Recognition of a Pedobacter acetyltransferase by a nanobody

The surface covered by the nanobody was a largely helical face of a GNAT family acetyltransferase from Pedobacter. It comprised a leucine-rich stretch at the C-terminus and a neighboring helix that ran into an acidic loop.

Target sequence: MKTPIFLRPLAFSDASVSFHWRNNVDVWKFTNYTPSVQVTREIEEEWMHKVLSRTDERRCAICLSENGRYIGNVQLIKINKGEAEFHLFIGEPAFWGMGIGRQATAIMLNIAFGELELERVLLQVYKDNQAAINIYSSFGFEHQAEEPERIVMQLAREAYLQQHLAHLL

Starting nanobody sequence: EVQLVESGGGVVQPGGSLRLSCAASGFTVSDAMMSWVRQAPGKGPEWVSSITARRGRTMYADSVKGRFTISRDNSKNTLYLQMNSLRPEDTALYYCAKDNSISGSVERSSQGTLVTVSS

The two are predicted to dock like this:
Amino acid sequence: MKTPIFLRPLAFSDASVSFHWRNNVDVWKFTNYTPSVQVTREIEEEWMHKVLSRTDERRCAICLSENGRYIGNVQLIKINKGEAEFHLFIGEPAFWGMGIGRQATAIMLNIAFGELELERVLLQVYKDNQAAINIYSSFGFEHQAEEPERIVMQLAREAYLQQHLAHLL
Amino acid sequence: EVQLVESGGGVVQPGGSLRLSCAASGFTVSDAMMSWVRQAPGKGPEWVSSITARRGRTMYADSVKGRFTISRDNSKNTLYLQMNSLRPEDTALYYCAKDNSISGSVERSSQGTLVTVSS
Repeated sequence: MKTPIFLRPLAFSDASVSFHWRNNVDVWKFTNYTPSVQVTREIEEEWMHKVLSRTDERRCAICLSENGRYIGNVQLIKINKGEAEFHLFIGEPAFWGMGIGRQATAIMLNIAFGELELERVLLQVYKDNQAAINIYSSFGFEHQAEEPERIVMQLAREAYLQQHLAHLL
Repeated sequence: EVQLVESGGGVVQPGGSLRLSCAASGFTVSDAMMSWVRQAPGKGPEWVSSITARRGRTMYADSVKGRFTISRDNSKNTLYLQMNSLRPEDTALYYCAKDNSISGSVERSSQGTLVTVSS
């Protein structure tokens, strides 16, 4: 059973929750990143104001359907010439492994290829995060390039449509 | 309640033409991305064509590009697939499908319409 979620536009006031995620050592304890500077609410608010003023992005809050609790971000950024970068972050470790990342990905890809009519979506994922790689592969993402700690995966609109509809029948 | 009812299938000789129809109810056809999917005997499902919500940009699988045309008629709330220059490999059960932009899921017609291309 997956935990139902919905997406809504990211709002300036969401910074009051998300700055806590930046400072949560448990979130970063199991990655190769350790925060060296505490993020204040004011720092997160300035970042939020900056990104929400951009016109080449679609940024959404991931919320629990049950109560509307804001638990993560999903976005398409650098939208240009039919291409965008996909980023997803669940800031509450208690909600990892509950099918939330898959649901958020499905909804955002529908926005990318349906509403925004993009030609291609790119993402980066840590090489050893096999669970995430498997999820992205199930949507039709393919390995494109390799970086020291991450791989770049891409999804073309045609491949998305073929994979998205393959499970229908 | 969303319903999709397809029709227009039949038997046709190679090189022939058919037009498939998909009558929609419970939603406005131009408000959703709509697709045609086919399944040939003994094969997995294959995406054929899509038309995007509102703007109506069209997309085709390489195997049908130049031969098939997807369209919609908002006054009849109906999706169409014009199939020209038909080949034996186009033989399949054809389904129409509607995307659900809220959930990211897909709803398809239940029956399908059979297209058989043979001499």

Residues were numbered sequentially along each chain, without an antibody numbering scheme. All structures and changes in binding were computed, and none was checked by experiment.

In the starting model, the binder's V37, P45, W47, Y95, V106 and R108 lay along the target's C-terminal stretch, where L161, L165, L168 and L169 offered a nonpolar surface. The binder's T52, R55 and R57 gathered around target E117, while its D99 formed hydrogen bonds to target N110 and H164. Each mutant was made from, and compared with, the best design up to that point, called the template.

Carrying S103L, the binder was predicted to be greatly impaired in binding relative to the template. Its serine had only grazed target I107, and with leucine no reliable binding pose emerged. A nearby isoleucine might seem a natural partner for leucine, but this position may have lacked room for a larger nonpolar group. The serine was retained.

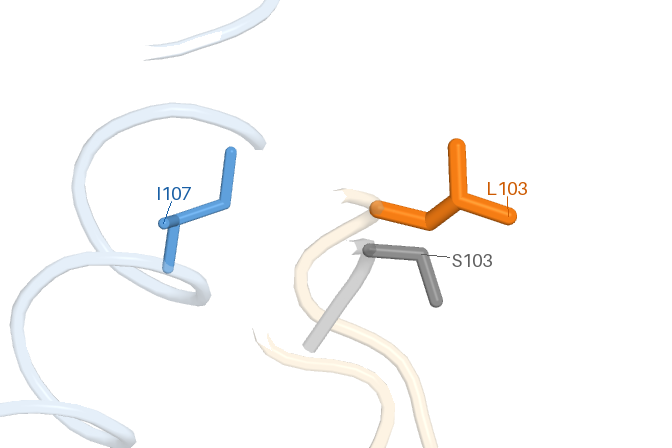
S103L beside target I107, with the old side chain in gray, the new one in orange and the target in blue. The close-ups each come from a single predicted structure, whose polar contacts are dashed; the text counts only contacts that most of the models share.

A53P, when placed in the template, seemed from the prediction to be highly favorable to binding. The binder's alanine had made marginal contact with target E117, whereas the proline rested against target G114, and binder R55 gained a hydrogen bond to the backbone of target E115. Glycine leaves a helix surface open to the close approach of a ring. Proline also restricts its own backbone, which may have steadied the loop bearing R55. This mutant became the template.

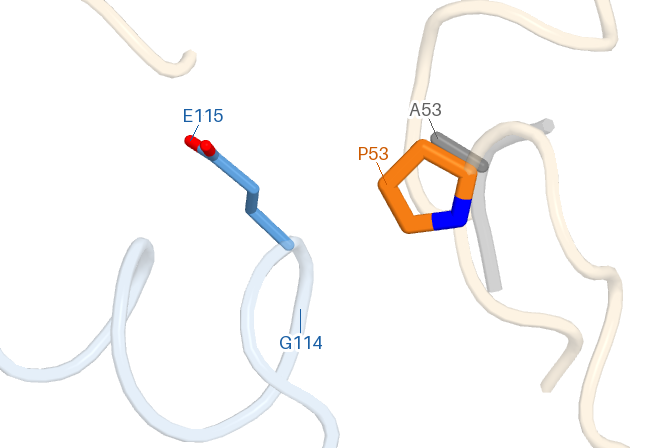
A53P with target G114 and E115.

Predicted binding after G56K/G104L was far worse than that of the template. Binder G56 had lightly touched target E117, and binder G104 had skimmed target A106, I107, N110 and H164. The mutant could not be placed on the target with confidence. Either new side chain might have crowded the interface, but their effects could not be separated here, and both were discarded.

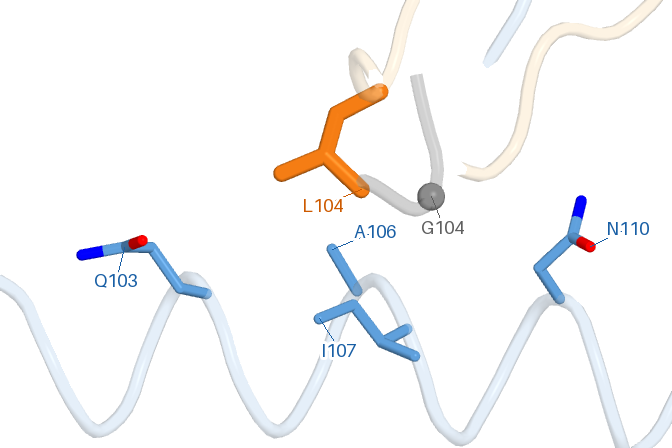
G104L with target Q103, A106, I107 and N110.

With G104E in place, modelled binding was much weaker than for the template. The glutamate formed a salt bridge with target K2 in place of the glycine's light contacts, and elsewhere binder S50 lost its packing against target L161. The ion pair apparently could not repay the cost of fitting a charged side chain where glycine had allowed a close approach.

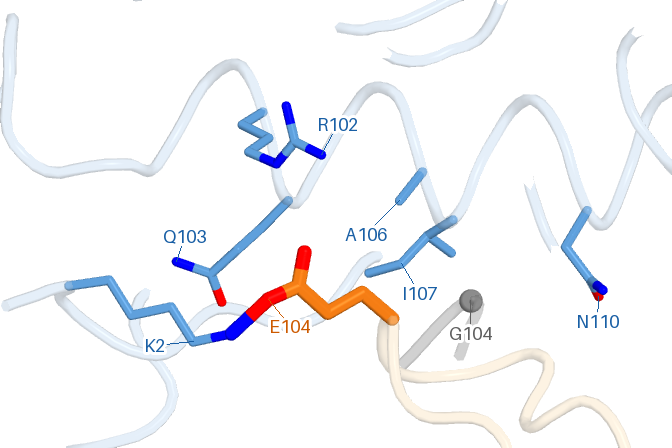
G104E with target K2, R102, Q103, A106, I107 and N110.

R57N probably made little difference to binding, according to the prediction. The binder's arginine had lain against target E117 and paired with E119, but it had also been near the like charge of target R157. Asparagine kept the packing on E117 and added a hydrogen bond to it, while binder R55 lost its bond to the target's E115 backbone. Gains and losses may have cancelled, and the template kept R57.

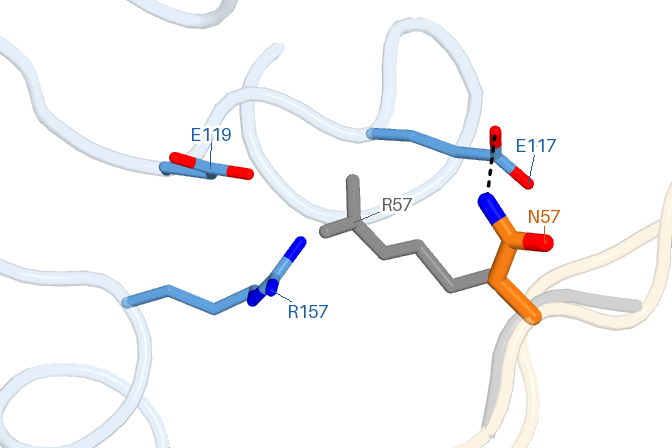
R57N with target E117, E119 and R157.

Carrying R55F, the binder was expected to attach far less firmly. The arginine had packed against target E117, formed a salt bridge with it and donated a hydrogen bond to the backbone of target E115. The mutant yielded no dependable model of the complex. A phenyl ring can supply neither the charge nor the hydrogen bond, which probably made it a poor match for this acidic patch.

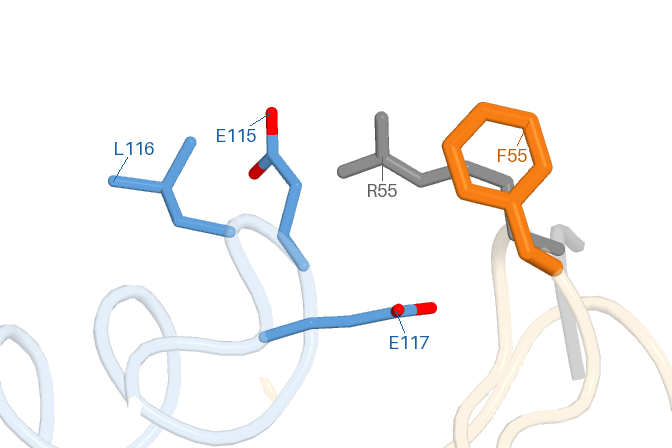
R55F with target E115, L116 and E117.

The binder bearing M33W was computed to be severely impaired relative to the template. Its methionine had rested on target L161, and with tryptophan the bound arrangement became uncertain. A broad, rigid indole may have been unable to occupy a space suited to a slender, flexible chain.

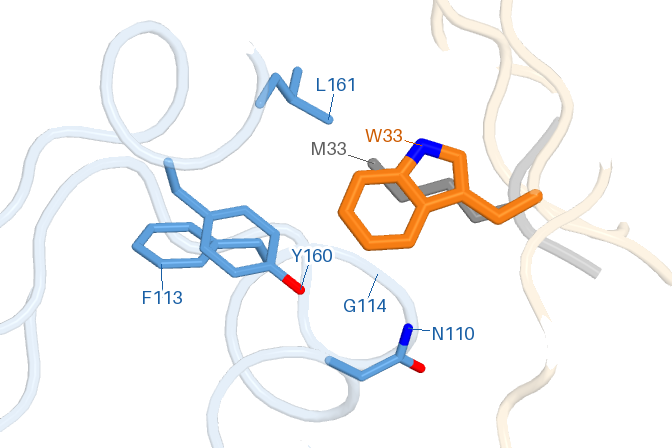
M33W with target N110, F113, G114, Y160 and L161.

T52R appeared in the calculation to be strongly unfavorable to binding. The binder's threonine had both packed against target E117 and formed a hydrogen bond to it, whereas the arginine mutant had no convincing pose. Although arginine complements glutamate in charge, it was probably too long for this site, and it added positive charge near the binder's own R55 and R57.

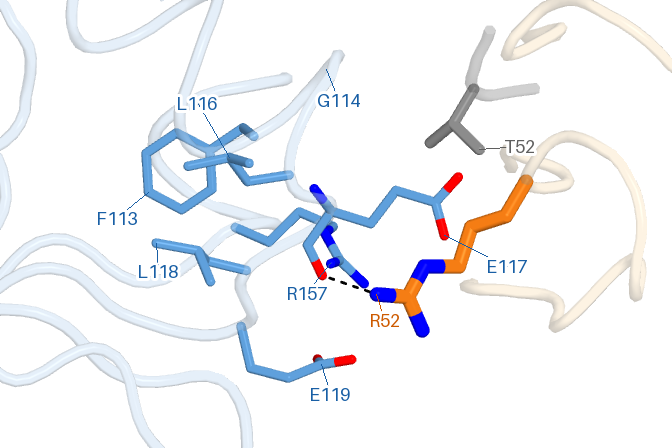
T52R with target F113, G114, E117, E119 and R157 among the surrounding residues.

Binding after M33T was predicted to fall far below that of the template. Where methionine had met target L161, no contact could be assigned to threonine, because the complex was not reliably modelled. The short, branched side chain may have failed to reach the leucine. Together with M33W, this suggested a requirement for a particular length and shape.

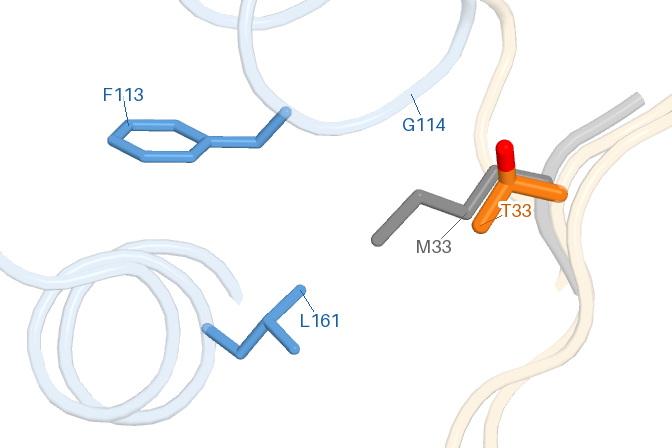
M33T with target F113, G114 and L161.

With I102L/S103Y in place, computed binding was much weaker than for the template. Binder residue 102 brushed target I107 before and after. The tyrosine exchanged the serine's slight contacts with target A106 and I107 for an equally slight one with target I5, and binder M33 gained packing against target G114. The earlier S103L result made bulk at 103 a plausible cause, although a contribution from I102L could not be excluded.

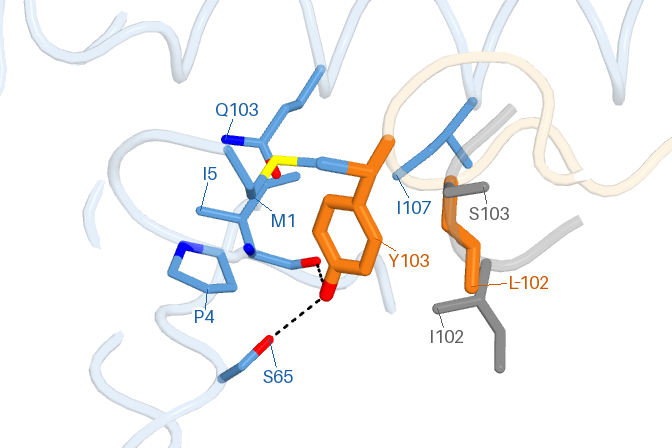
I102L/S103Y with target I5, Q103, I107 and nearby residues, the old binder being laid onto the new pose.

R108M was computed to be probably neutral for binding. Methionine preserved the arginine's packing against target L168 and L169 but gave up its hydrogen bond to the L168 backbone. The useful part of this binder arginine therefore seemed to be its hydrocarbon stem. With no clear gain, the mutation was not carried forward.

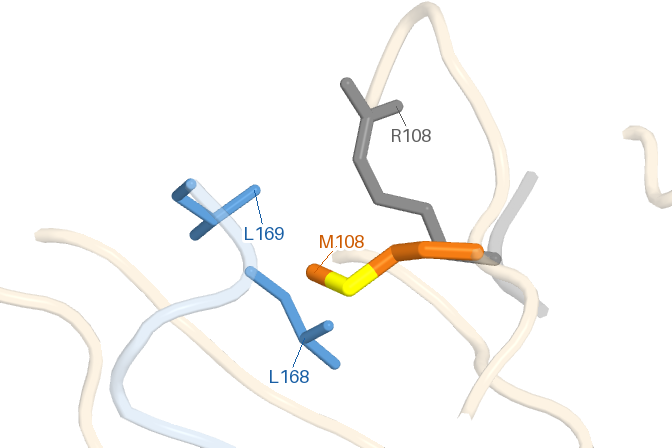
R108M with target L168 and L169.

Carrying R54Y, the binder was predicted to hold the target less firmly. The arginine had just reached target E115, while the tyrosine made no persistent contact, and binder W47 gained a backbone hydrogen bond to target Q162. These contacts did not readily explain the decline, though the loss of a positive charge near an acidic surface may have contributed.

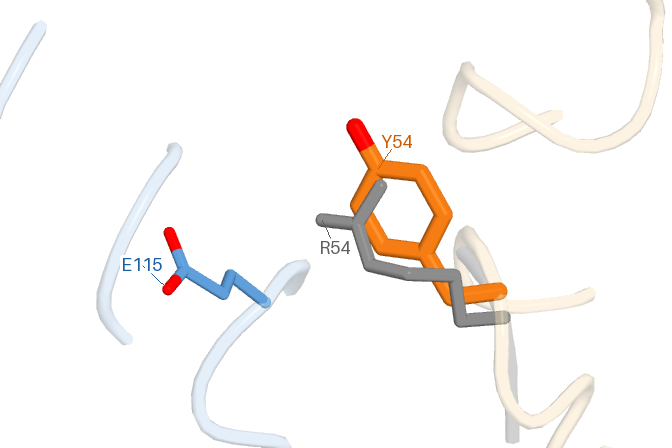
R54Y with target E115.

The M33L/V106K mutant was modelled as greatly impaired in binding compared with the template. Leucine made only glancing contacts with target N110, G114, Y160 and L161, where methionine had packed against L161. Binder V106 had nestled against target H164, L165 and L168, and lysine kept only H164. Binder W47 also lost its packing on target L165. New hydrogen bonds, from binder P45 and W47 to target Q162 and from binder D99 to target Y160, did not compensate. Eroded nonpolar packing was the likely cause, but neither mutation was tested alone.

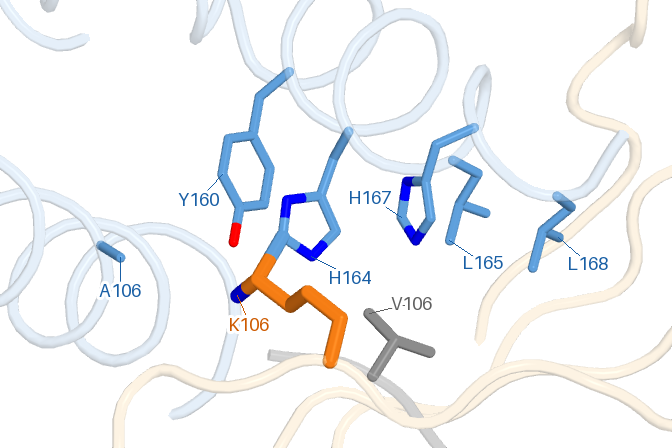
V106K with target A106, Y160, H164, L165, H167 and L168.

G56V, introduced into the template, seemed in the prediction to be very unfavorable to binding. The glycine had lain at the edge of target E117, and the valine mutant gave no trustworthy pose. Glycine permits turn conformations that a branched residue resists, so its role may have been to shape the binder loop, a reading also consistent with G56K/G104L.

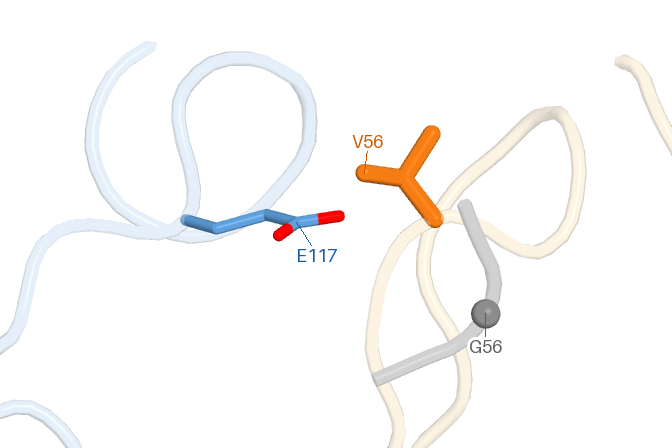
G56V with target E117.

Predicted binding after S103N was on par with that of the template. Asparagine kept the serine's faint contacts with target A106 and I107 and added another with the target's Q103. A small polar residue thus seemed acceptable where the leucine and tyrosine mutants had fared badly. The template kept its serine.

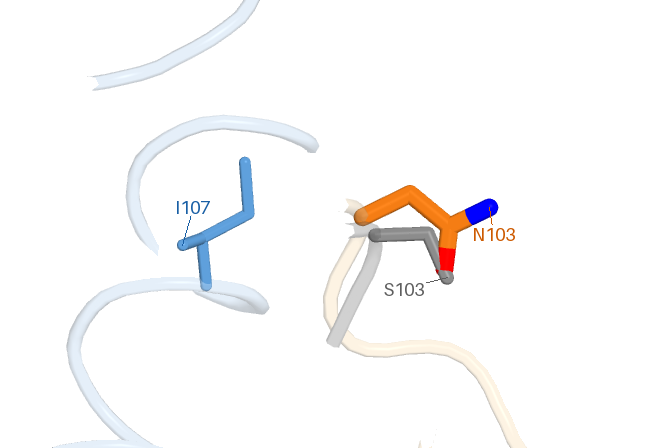
S103N with target I107.

With I102T/S105N in place, binding was predicted to be stronger than for the template. Binder residue 102 still only grazed target I107, as binder residue 105 did target H164, so the contacts did not explain the gain. The pair may have altered the conformation or solvation of the loop, and neither mutation could be credited separately. Both were carried forward.

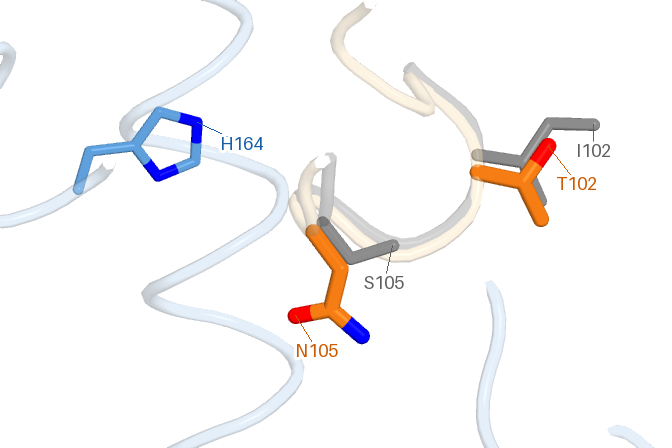
I102T/S105N with target H164.

The best design of the series was A53P/I102T/S105N, which ranked far above the starting nanobody in predicted binding and had a confidently modelled interface.

Final nanobody sequence: EVQLVESGGGVVQPGGSLRLSCAASGFTVSDAMMSWVRQAPGKGPEWVSSITPRRGRTMYADSVKGRFTISRDNSKNTLYLQMNSLRPEDTALYYCAKDNSTSGNVERSSQGTLVTVSS

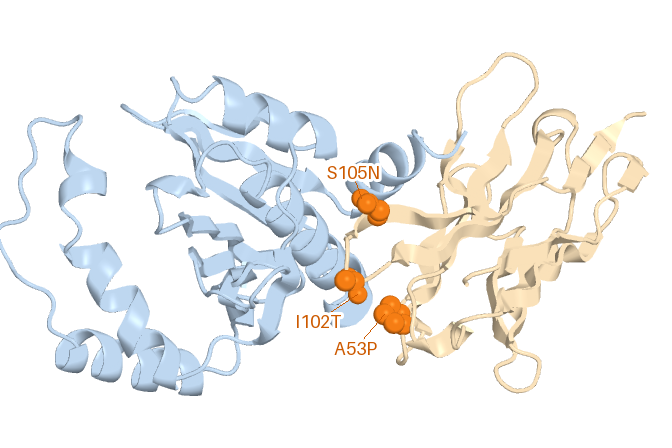
The whole final complex, with the target in pale blue, the binder in pale orange and the side chains of A53P/I102T/S105N as orange spheres.

The predictions favored a binder that covered the target's C-terminal leucines with nonpolar surface, supplied by M33, V37, P45, W47, Y95 and V106, and that reached target N110 and H164 through D99. Methionine was preferred at binder position 33 over both a bulkier and a shorter residue, while either arginine or methionine served at 108. Facing the acidic patch around target E117, they favored a compact hydrogen-bonding threonine at 52, proline at 53, arginines at 54 and 55 and glycine at 56, with arginine or asparagine at 57.

Beside target I107, the predictions favored glycine at binder position 104, a small polar residue at 103 and the pairing of T102 with N105. They argued against bulky side chains at 52, 56, 103 and 104, against aromatic replacements for the arginines at 54 and 55, and against giving up nonpolar packing in exchange for new salt bridges or hydrogen bonds.